Q: The target is RNA polymerase factor sigma-70 from Peptoniphilus: MDNQDLIERLKNKDEDALYIFIEDYGKILKGVISKTLWKYPNLWDEAMNDALLSIWQNIQYFDPSRSTFKNWCALVAKYRAIDILRKEIKFESLRLDEDSKNHRFRFIFKFRNRRSPFAFK

The starting minibinder is: MKEEVKKELRKQFKEAREIAKDYGEEVLVKMLSLYDKMISLIDKESPSTVLSKAKNELNKLIEKVKEEQ

The predicted pose of the binder on its target:
């Protein structure tokens, strides 16, 4: 009941609802982010910002027939953290290859693809 | 006591949001991430310390956003 009210307020872009969302879901998001980015605690804030923005912008696509809101938010946070992890690993690889002048082509296999099962478009 | 501190924090953050309203949703989520950090301090710090730190951090955030514009 209270979750449905919160979701509807977020869909209507009621910014006051975001504070309630953080109070109720902040720990869940931080838990997912810290597990995914355990090697890079300096990236947790970026991942949290990305997760919050993605939830805020994409809540219209949340489908309660496919998952709970809690699980949807957790998966959004996980995918945002994975994207950040992939970028960090790629940048580390590029720094290590800098001195070698390696000309091997690195294909970006669309690692930033937004084909989450809970994200549309 | 925790609920009164949260209420005052939300008031501070809403006032700061109005000042930064024109700077977009990226600023909004940075403010919300800061809010999460402040509510995590409620169990560790006095109410006056939490509220003072929140005000200082919000002012810093707003100043950085204004400088980037």
């Amino acid at each position: 009941m209270d979750n449905q009210d919160l979701i509807e307020r977020l869909k209507n872009k009621d910014e006051d609802a975001l504070y309630i969302f953080i109070e109720d879901y902040g720990k869940i998001l931080k838990g997912v982010i810290s597990k995914t980015l355990w090697k890079y605690p300096n990236l947790w804030d970026e991942a949290m910002n990305d997760a919050l923005l993605s939830i805020w912008q994409n809540i219209q696509y949340f489908d309660p027939s496919r998952s709970t809101f809690k699980n949807w938010c957790a998966l959004v946070a996980k995918y945002r953290a994975i994207d950040i992890l992939r970028k960090e690993i790629k940048f580390e690889s590029l720094r290590l290859d800098e001195d070698s002048k390696n000309h091997r082509f690195r294909f970006i296999f669309k690692f930033r693809n937004r084909r989450s099962p809970f994200a549309f478009k | 006591m925790k609920e009164e501190v949260k209420k005052e924090l939300r008031k501070q953050f809403k006032e700061a949001r109005e000042i930064a309203k024109d700077y977009g949703e990226e600023v909004l989520v940075k403010m919300l991430s800061l809010y999460d950090k402040m509510i995590s301090l409620i169990d560790k710090e006095s109410p006056s310390t939490v509220l003072s730190k929140a005000k200082n951090e919000l002012n810093k955030l707003i100043e950085k956003v204004k400088e980037e514009q």

A: All structures and binding effects here are computed predictions, not laboratory measurements.

Q: The first mutant has R17→E and E25→S. In the binder's first helix, R17 forms a salt bridge with target E15; in its second, E25 rests on target W56 and hydrogen-bonds to W56 and Q57. What is the predicted verdict: help, hindrance or neither?

A: A large hindrance, with no reliable pose. Glutamate may repel E15, and serine may fall short of W56, but their effects cannot be separated.

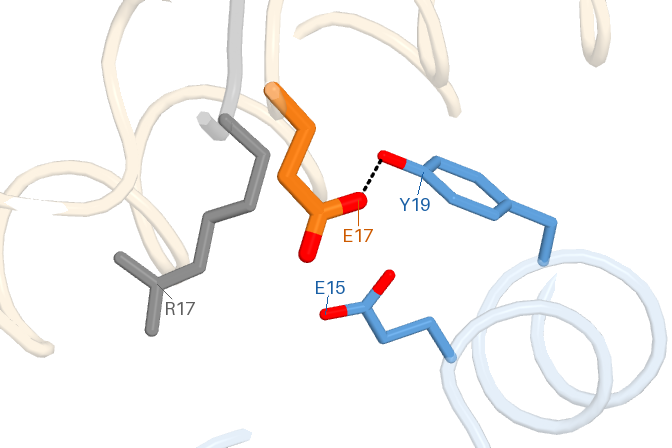
R17→E near target E15 and Y19, with the old side chain gray, the new one orange and target residues blue. Only one of the repeated predictions is pictured each time, with dashes for its possible hydrogen bonds; only those that persist from model to model count as bonds in the text.

Q: Should E25→R alone, at that W56 and Q57 contact, bind worse than the incumbent, our best design so far?

A: Yes, far worse in the prediction. Arginine lies against target L53 and W56 without either hydrogen bond. A long, positive side chain may suit this patch poorly.

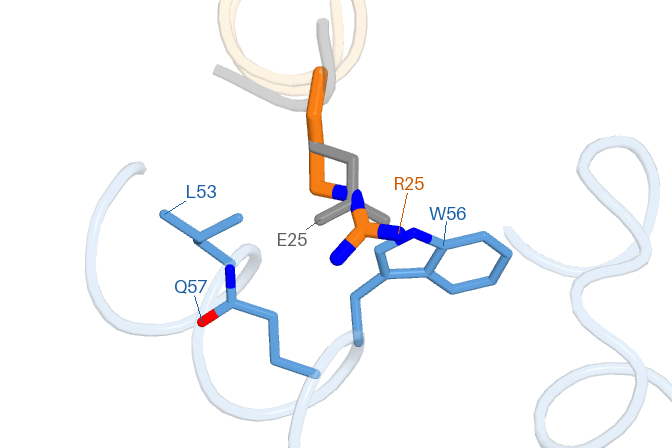
E25→R with target L53, W56 and Q57.

Q: Binder K30, in the second helix, only grazes target N49. Is K30→L predicted to help or hurt?

A: Neither. Leucine is just as peripheral, which probably explains the indifference.

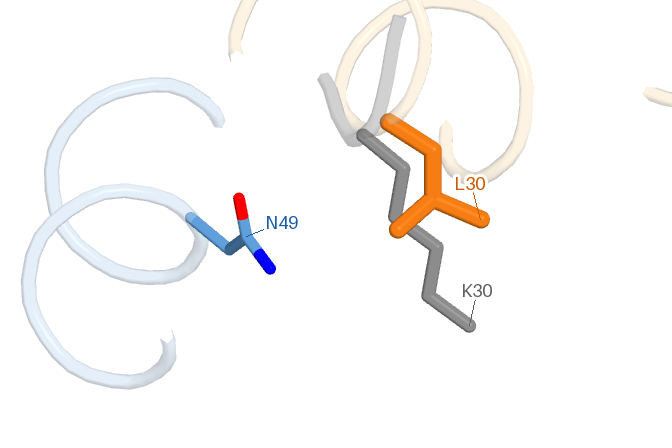
Binder K30→L beside target N49.

Q: Binder R10, in the first helix, lies against target Y19 and pairs with E23. Would R10→W, with E25→Y at the W56 contact, help or hurt in the model?

A: Hurt greatly, leaving no trustworthy pose. Tryptophan cannot keep the salt bridge, and either ring might crowd the interface.

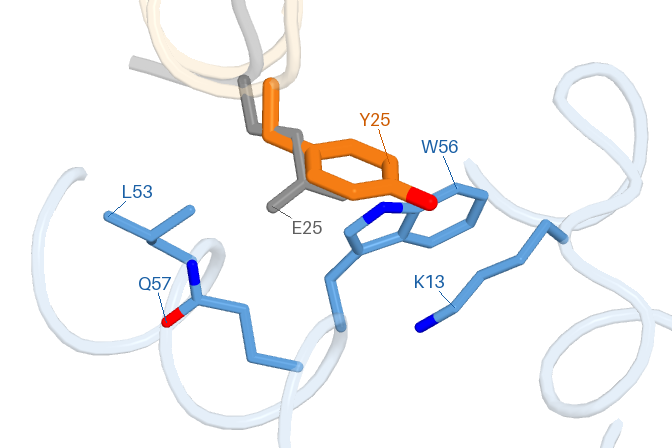
E25→Y with target K13, L53, W56 and Q57.

Q: In the second helix, L28 touches target E15, L18 and W56, while V29 touches N49, L52 and L53. Characterise the predicted outcome of L28→Y with V29→F.

A: Essentially unchanged binding. Y28 keeps E15 and L18, F29 reaches L18, L52, L53 and W56, and binder E25 loses both hydrogen bonds. New hydrophobic packing may offset that loss.

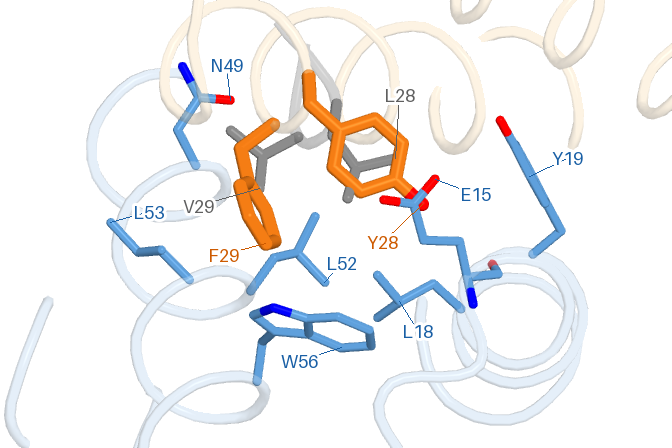
L28→Y and V29→F among target E15, L18, Y19, N49, L52, L53 and W56.

Q: Binder Y35, in the second helix, sits against target Y19, I22 and E23, hydrogen-bonding to E23. What is the computed verdict on Y35→R?

A: A major hindrance, and the pose becomes uncertain. Arginine could in principle pair with E23, but probably cannot replace the ring's fit against Y19 and I22.

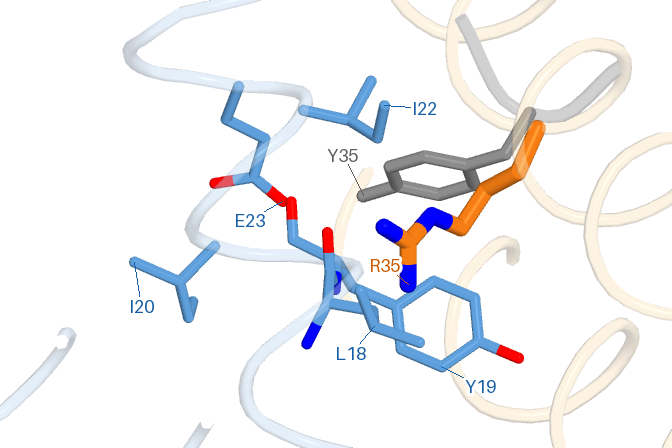
Y35→R overlaid on the incumbent's pose, with target L18, Y19, I20, I22 and E23.

Q: On that helix, L32 nestles against target L18, Y19 and I22, and K37 pairs with D45. Should L32→Y with K37→R bind worse?

A: Yes, much worse by prediction, with no dependable pose. Arginine keeps the charge, so an oversized tyrosine is the likelier cause, though neither change is isolated.

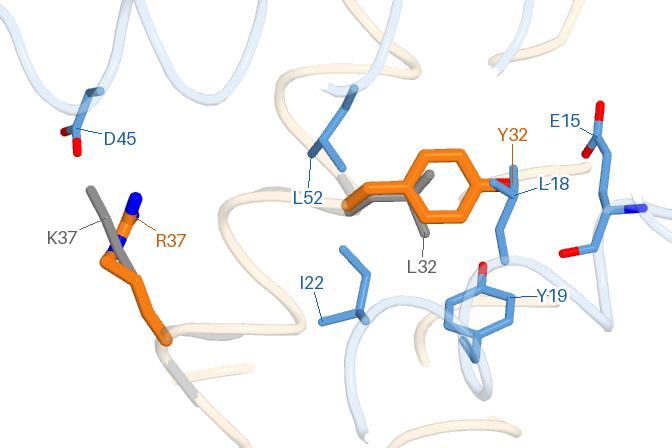
L32→Y and K37→R overlaid on the incumbent's pose, with target E15, L18, Y19, I22, D45 and L52.

Q: Binder K6, in the first helix, just brushes target E23. Is K6→V, combined with E25→R at the W56 and Q57 contact, expected to help or hurt?

A: Hurt badly. V6 settles against E23, while R25 touches W56 without hydrogen bonding. E25→R alone is similarly damaging, so valine evidently offers no rescue.

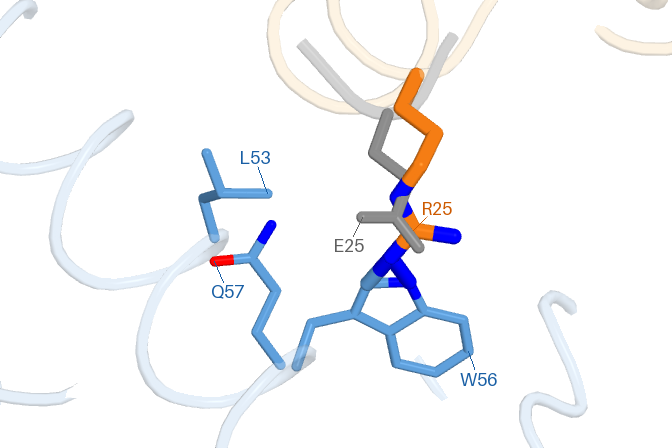
E25→R with target L53, W56 and Q57.

Q: Would R10→K, where arginine meets target Y19 and E23, help or hurt the modelled interaction?

A: Help, and this mutant becomes the incumbent. Lysine keeps both the packing and the salt bridge. Elsewhere, binder K14 stops packing against target D16, and binder D36 against target K30. These contacts do not explain the gain.

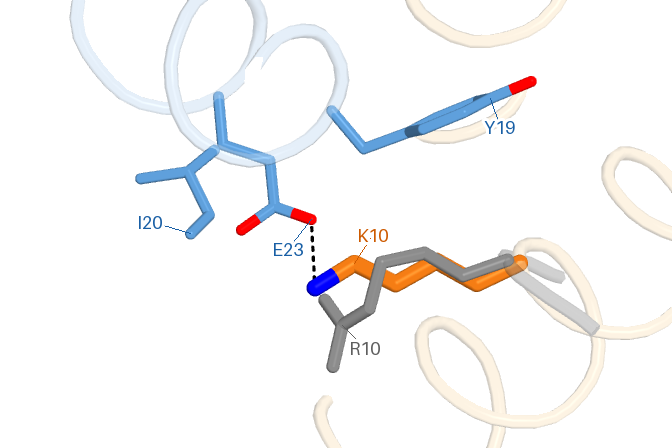
R10→K with target Y19, I20 and E23.

Q: Binder M1, in a terminal loop, has no lasting target contact, while E25 still holds W56 and Q57. Characterise the predicted outcome of M1→N with E25→D.

A: Improved binding, and both changes carry forward. N1 remains unengaged, D25 keeps the packing and both hydrogen bonds, and binder I39 slips off target E23. The shorter acid may make the same bonds with less flexibility to lose, but its contribution is not isolated.

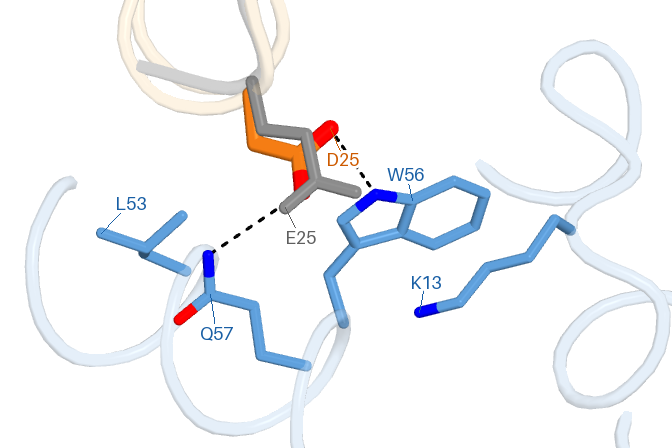
E25→D with target K13, L53, W56 and Q57.

Q: Binder L28 touches target E15, L18 and W56, and V29 now touches L52 and L53. What is the predicted verdict on L28→Q with V29→P?

A: A severe hindrance, with no credible pose. Glutamine brings polarity to a largely hydrophobic patch, and proline may distort the helix; either could be responsible.

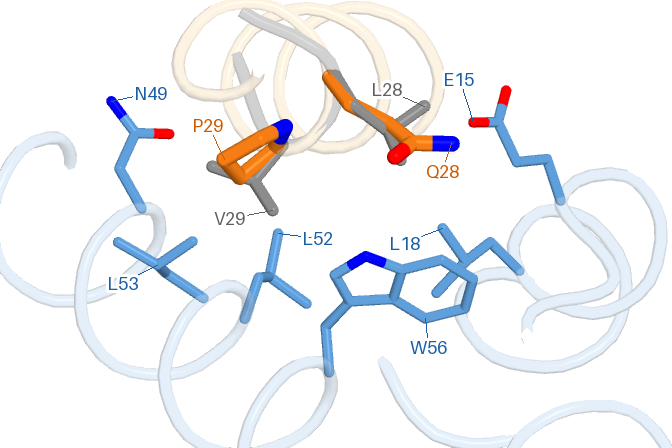
L28→Q and V29→P overlaid on the incumbent's pose, with target E15, L18, N49, L52, L53 and W56.

Q: Binder D25 rests on target W56 and bonds to W56 and Q57. Should D25→T bind worse than the incumbent?

A: Yes, the predicted loss is large. Threonine touches only L53, apparently giving up W56 and Q57 for too little in return.

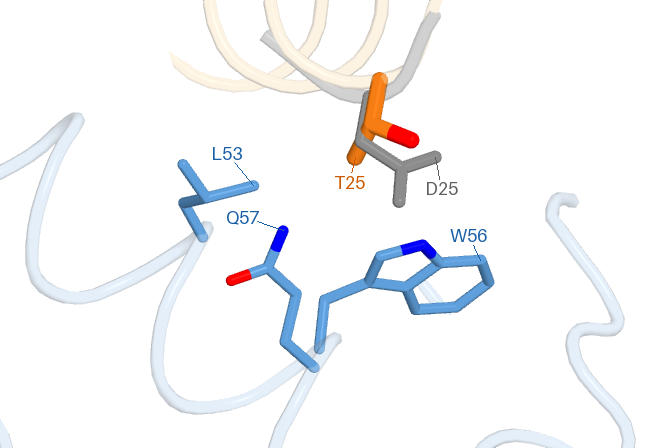
D25→T with target L53, W56 and Q57.

Q: In the first helix, F13 leans on target Y19 and K14 forms a salt bridge with D16. Does F13→Y with K14→H help or hurt in the model?

A: It hurts. Y13 stays on Y19, while H14 makes a hydrogen bond to D16 in place of the salt bridge. Losing the charge pair may matter, though the tyrosine could contribute.

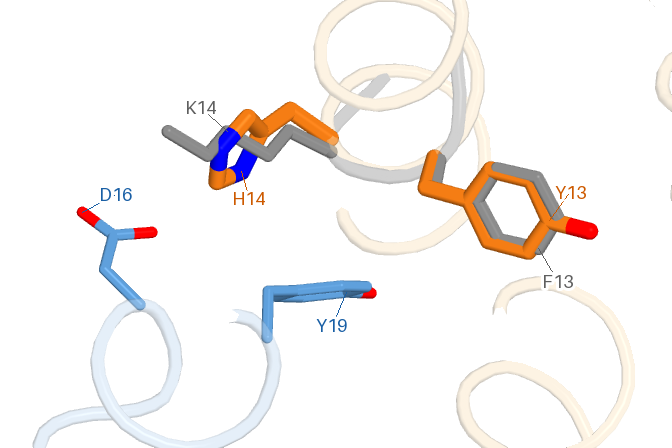
F13→Y and K14→H with target D16 and Y19.

Q: Would L28→N, at target E15, L18 and W56, together with K37→R, at target D45, be expected to help or hurt?

A: Hurt. R37 keeps its salt bridge, but N28 trades its packing for a hydrogen bond to E15. Binder R17 gains a bridge to D16 and contact with Y19, while K14 loses its D16 bridge. Lost hydrophobic cover at position 28 is a plausible cause.

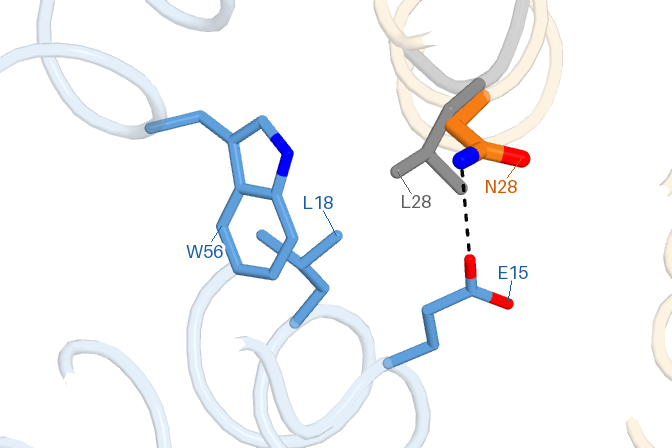
L28→N with target E15, L18 and W56.

Q: Binder F13 contacts target Y19, and S33, in the second helix, hydrogen-bonds to N49. Characterise the predicted outcome of F13→I with S33→N.

A: Improved binding, making this the incumbent. I13 still touches Y19, while N33 bonds to both D45 and N49 and lies against M48. Binder K6 also gains a salt bridge to E23. The amide's longer reach may help, but the credit belongs to the pair.

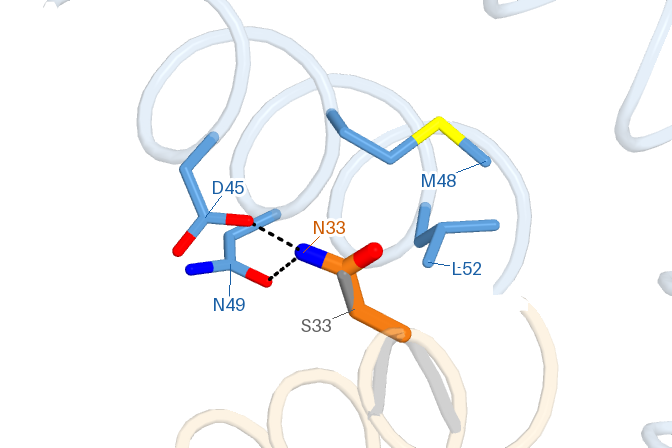
S33→N with target D45, M48, N49 and L52.

Q: What is the computed verdict on D25→I, replacing the aspartate bonded to target W56 and Q57?

A: Neither help nor hindrance, so D25 stays. Isoleucine loses the hydrogen bonds but packs against L53 and W56, and binder E26 gains L53. Binder L28 loses W56, L32 loses L52, and S40 loses its bond to target K30. Hydrophobic contact can apparently substitute for the bonds at position 25.

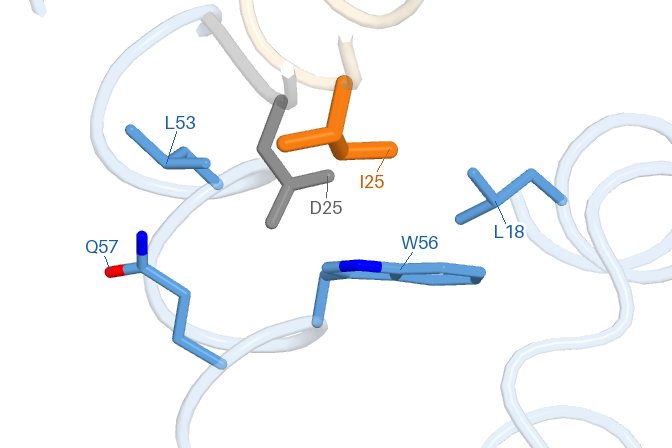
D25→I with target L18, L53, W56 and Q57.

Q: Which design is best overall?

A: The one carrying M1→N, R10→K, F13→I, E25→D and S33→N. It is predicted to bind far better than the start, with a confidently modelled interface: NKEEVKKELKKQIKEAREIAKDYGDEVLVKMLNLYDKMISLIDKESPSTVLSKAKNELNKLIEKVKEEQ

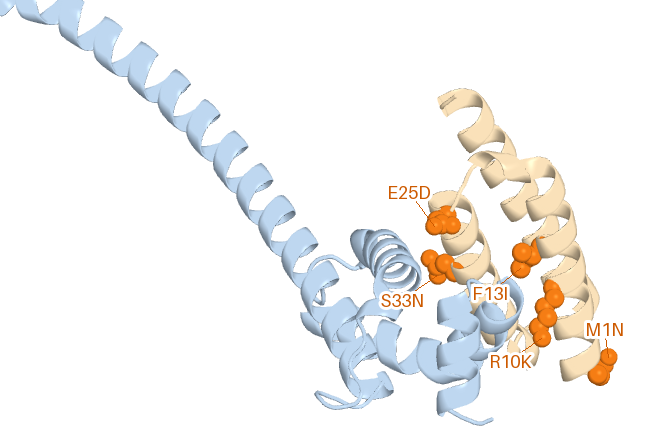
The final complex, with the target pale blue, the binder pale orange and side chains differing from the start as orange spheres.

Q: What does this target want from a binder?

A: The predictions favor a hydrophobic centre on the second helix. Binder L28, V29, L32 and Y35 cover target L18, Y19, I22, L52, L53 and W56, with I13 joining from the first helix. Rings at 28 and 29 are tolerated together.

Around that centre, they favor positive side chains facing the target's acids: binder K6 and K10 at E23, K14 at D16, R17 at E15 and K37 at D45. Binder D36 and S40 meet target K30, though neither is varied. Position 33 accommodates an amide bridging D45 and N49. Position 25 suits an acid bonding to W56 and Q57, or isoleucine packing against L53 and W56.

The predictions disfavor arginine or threonine at 25 and arginine at 35. On weaker evidence from paired changes, they also discourage polar residues at 28, proline at 29, tyrosine at 32 and removing the positive charge at 10, 14 or 17.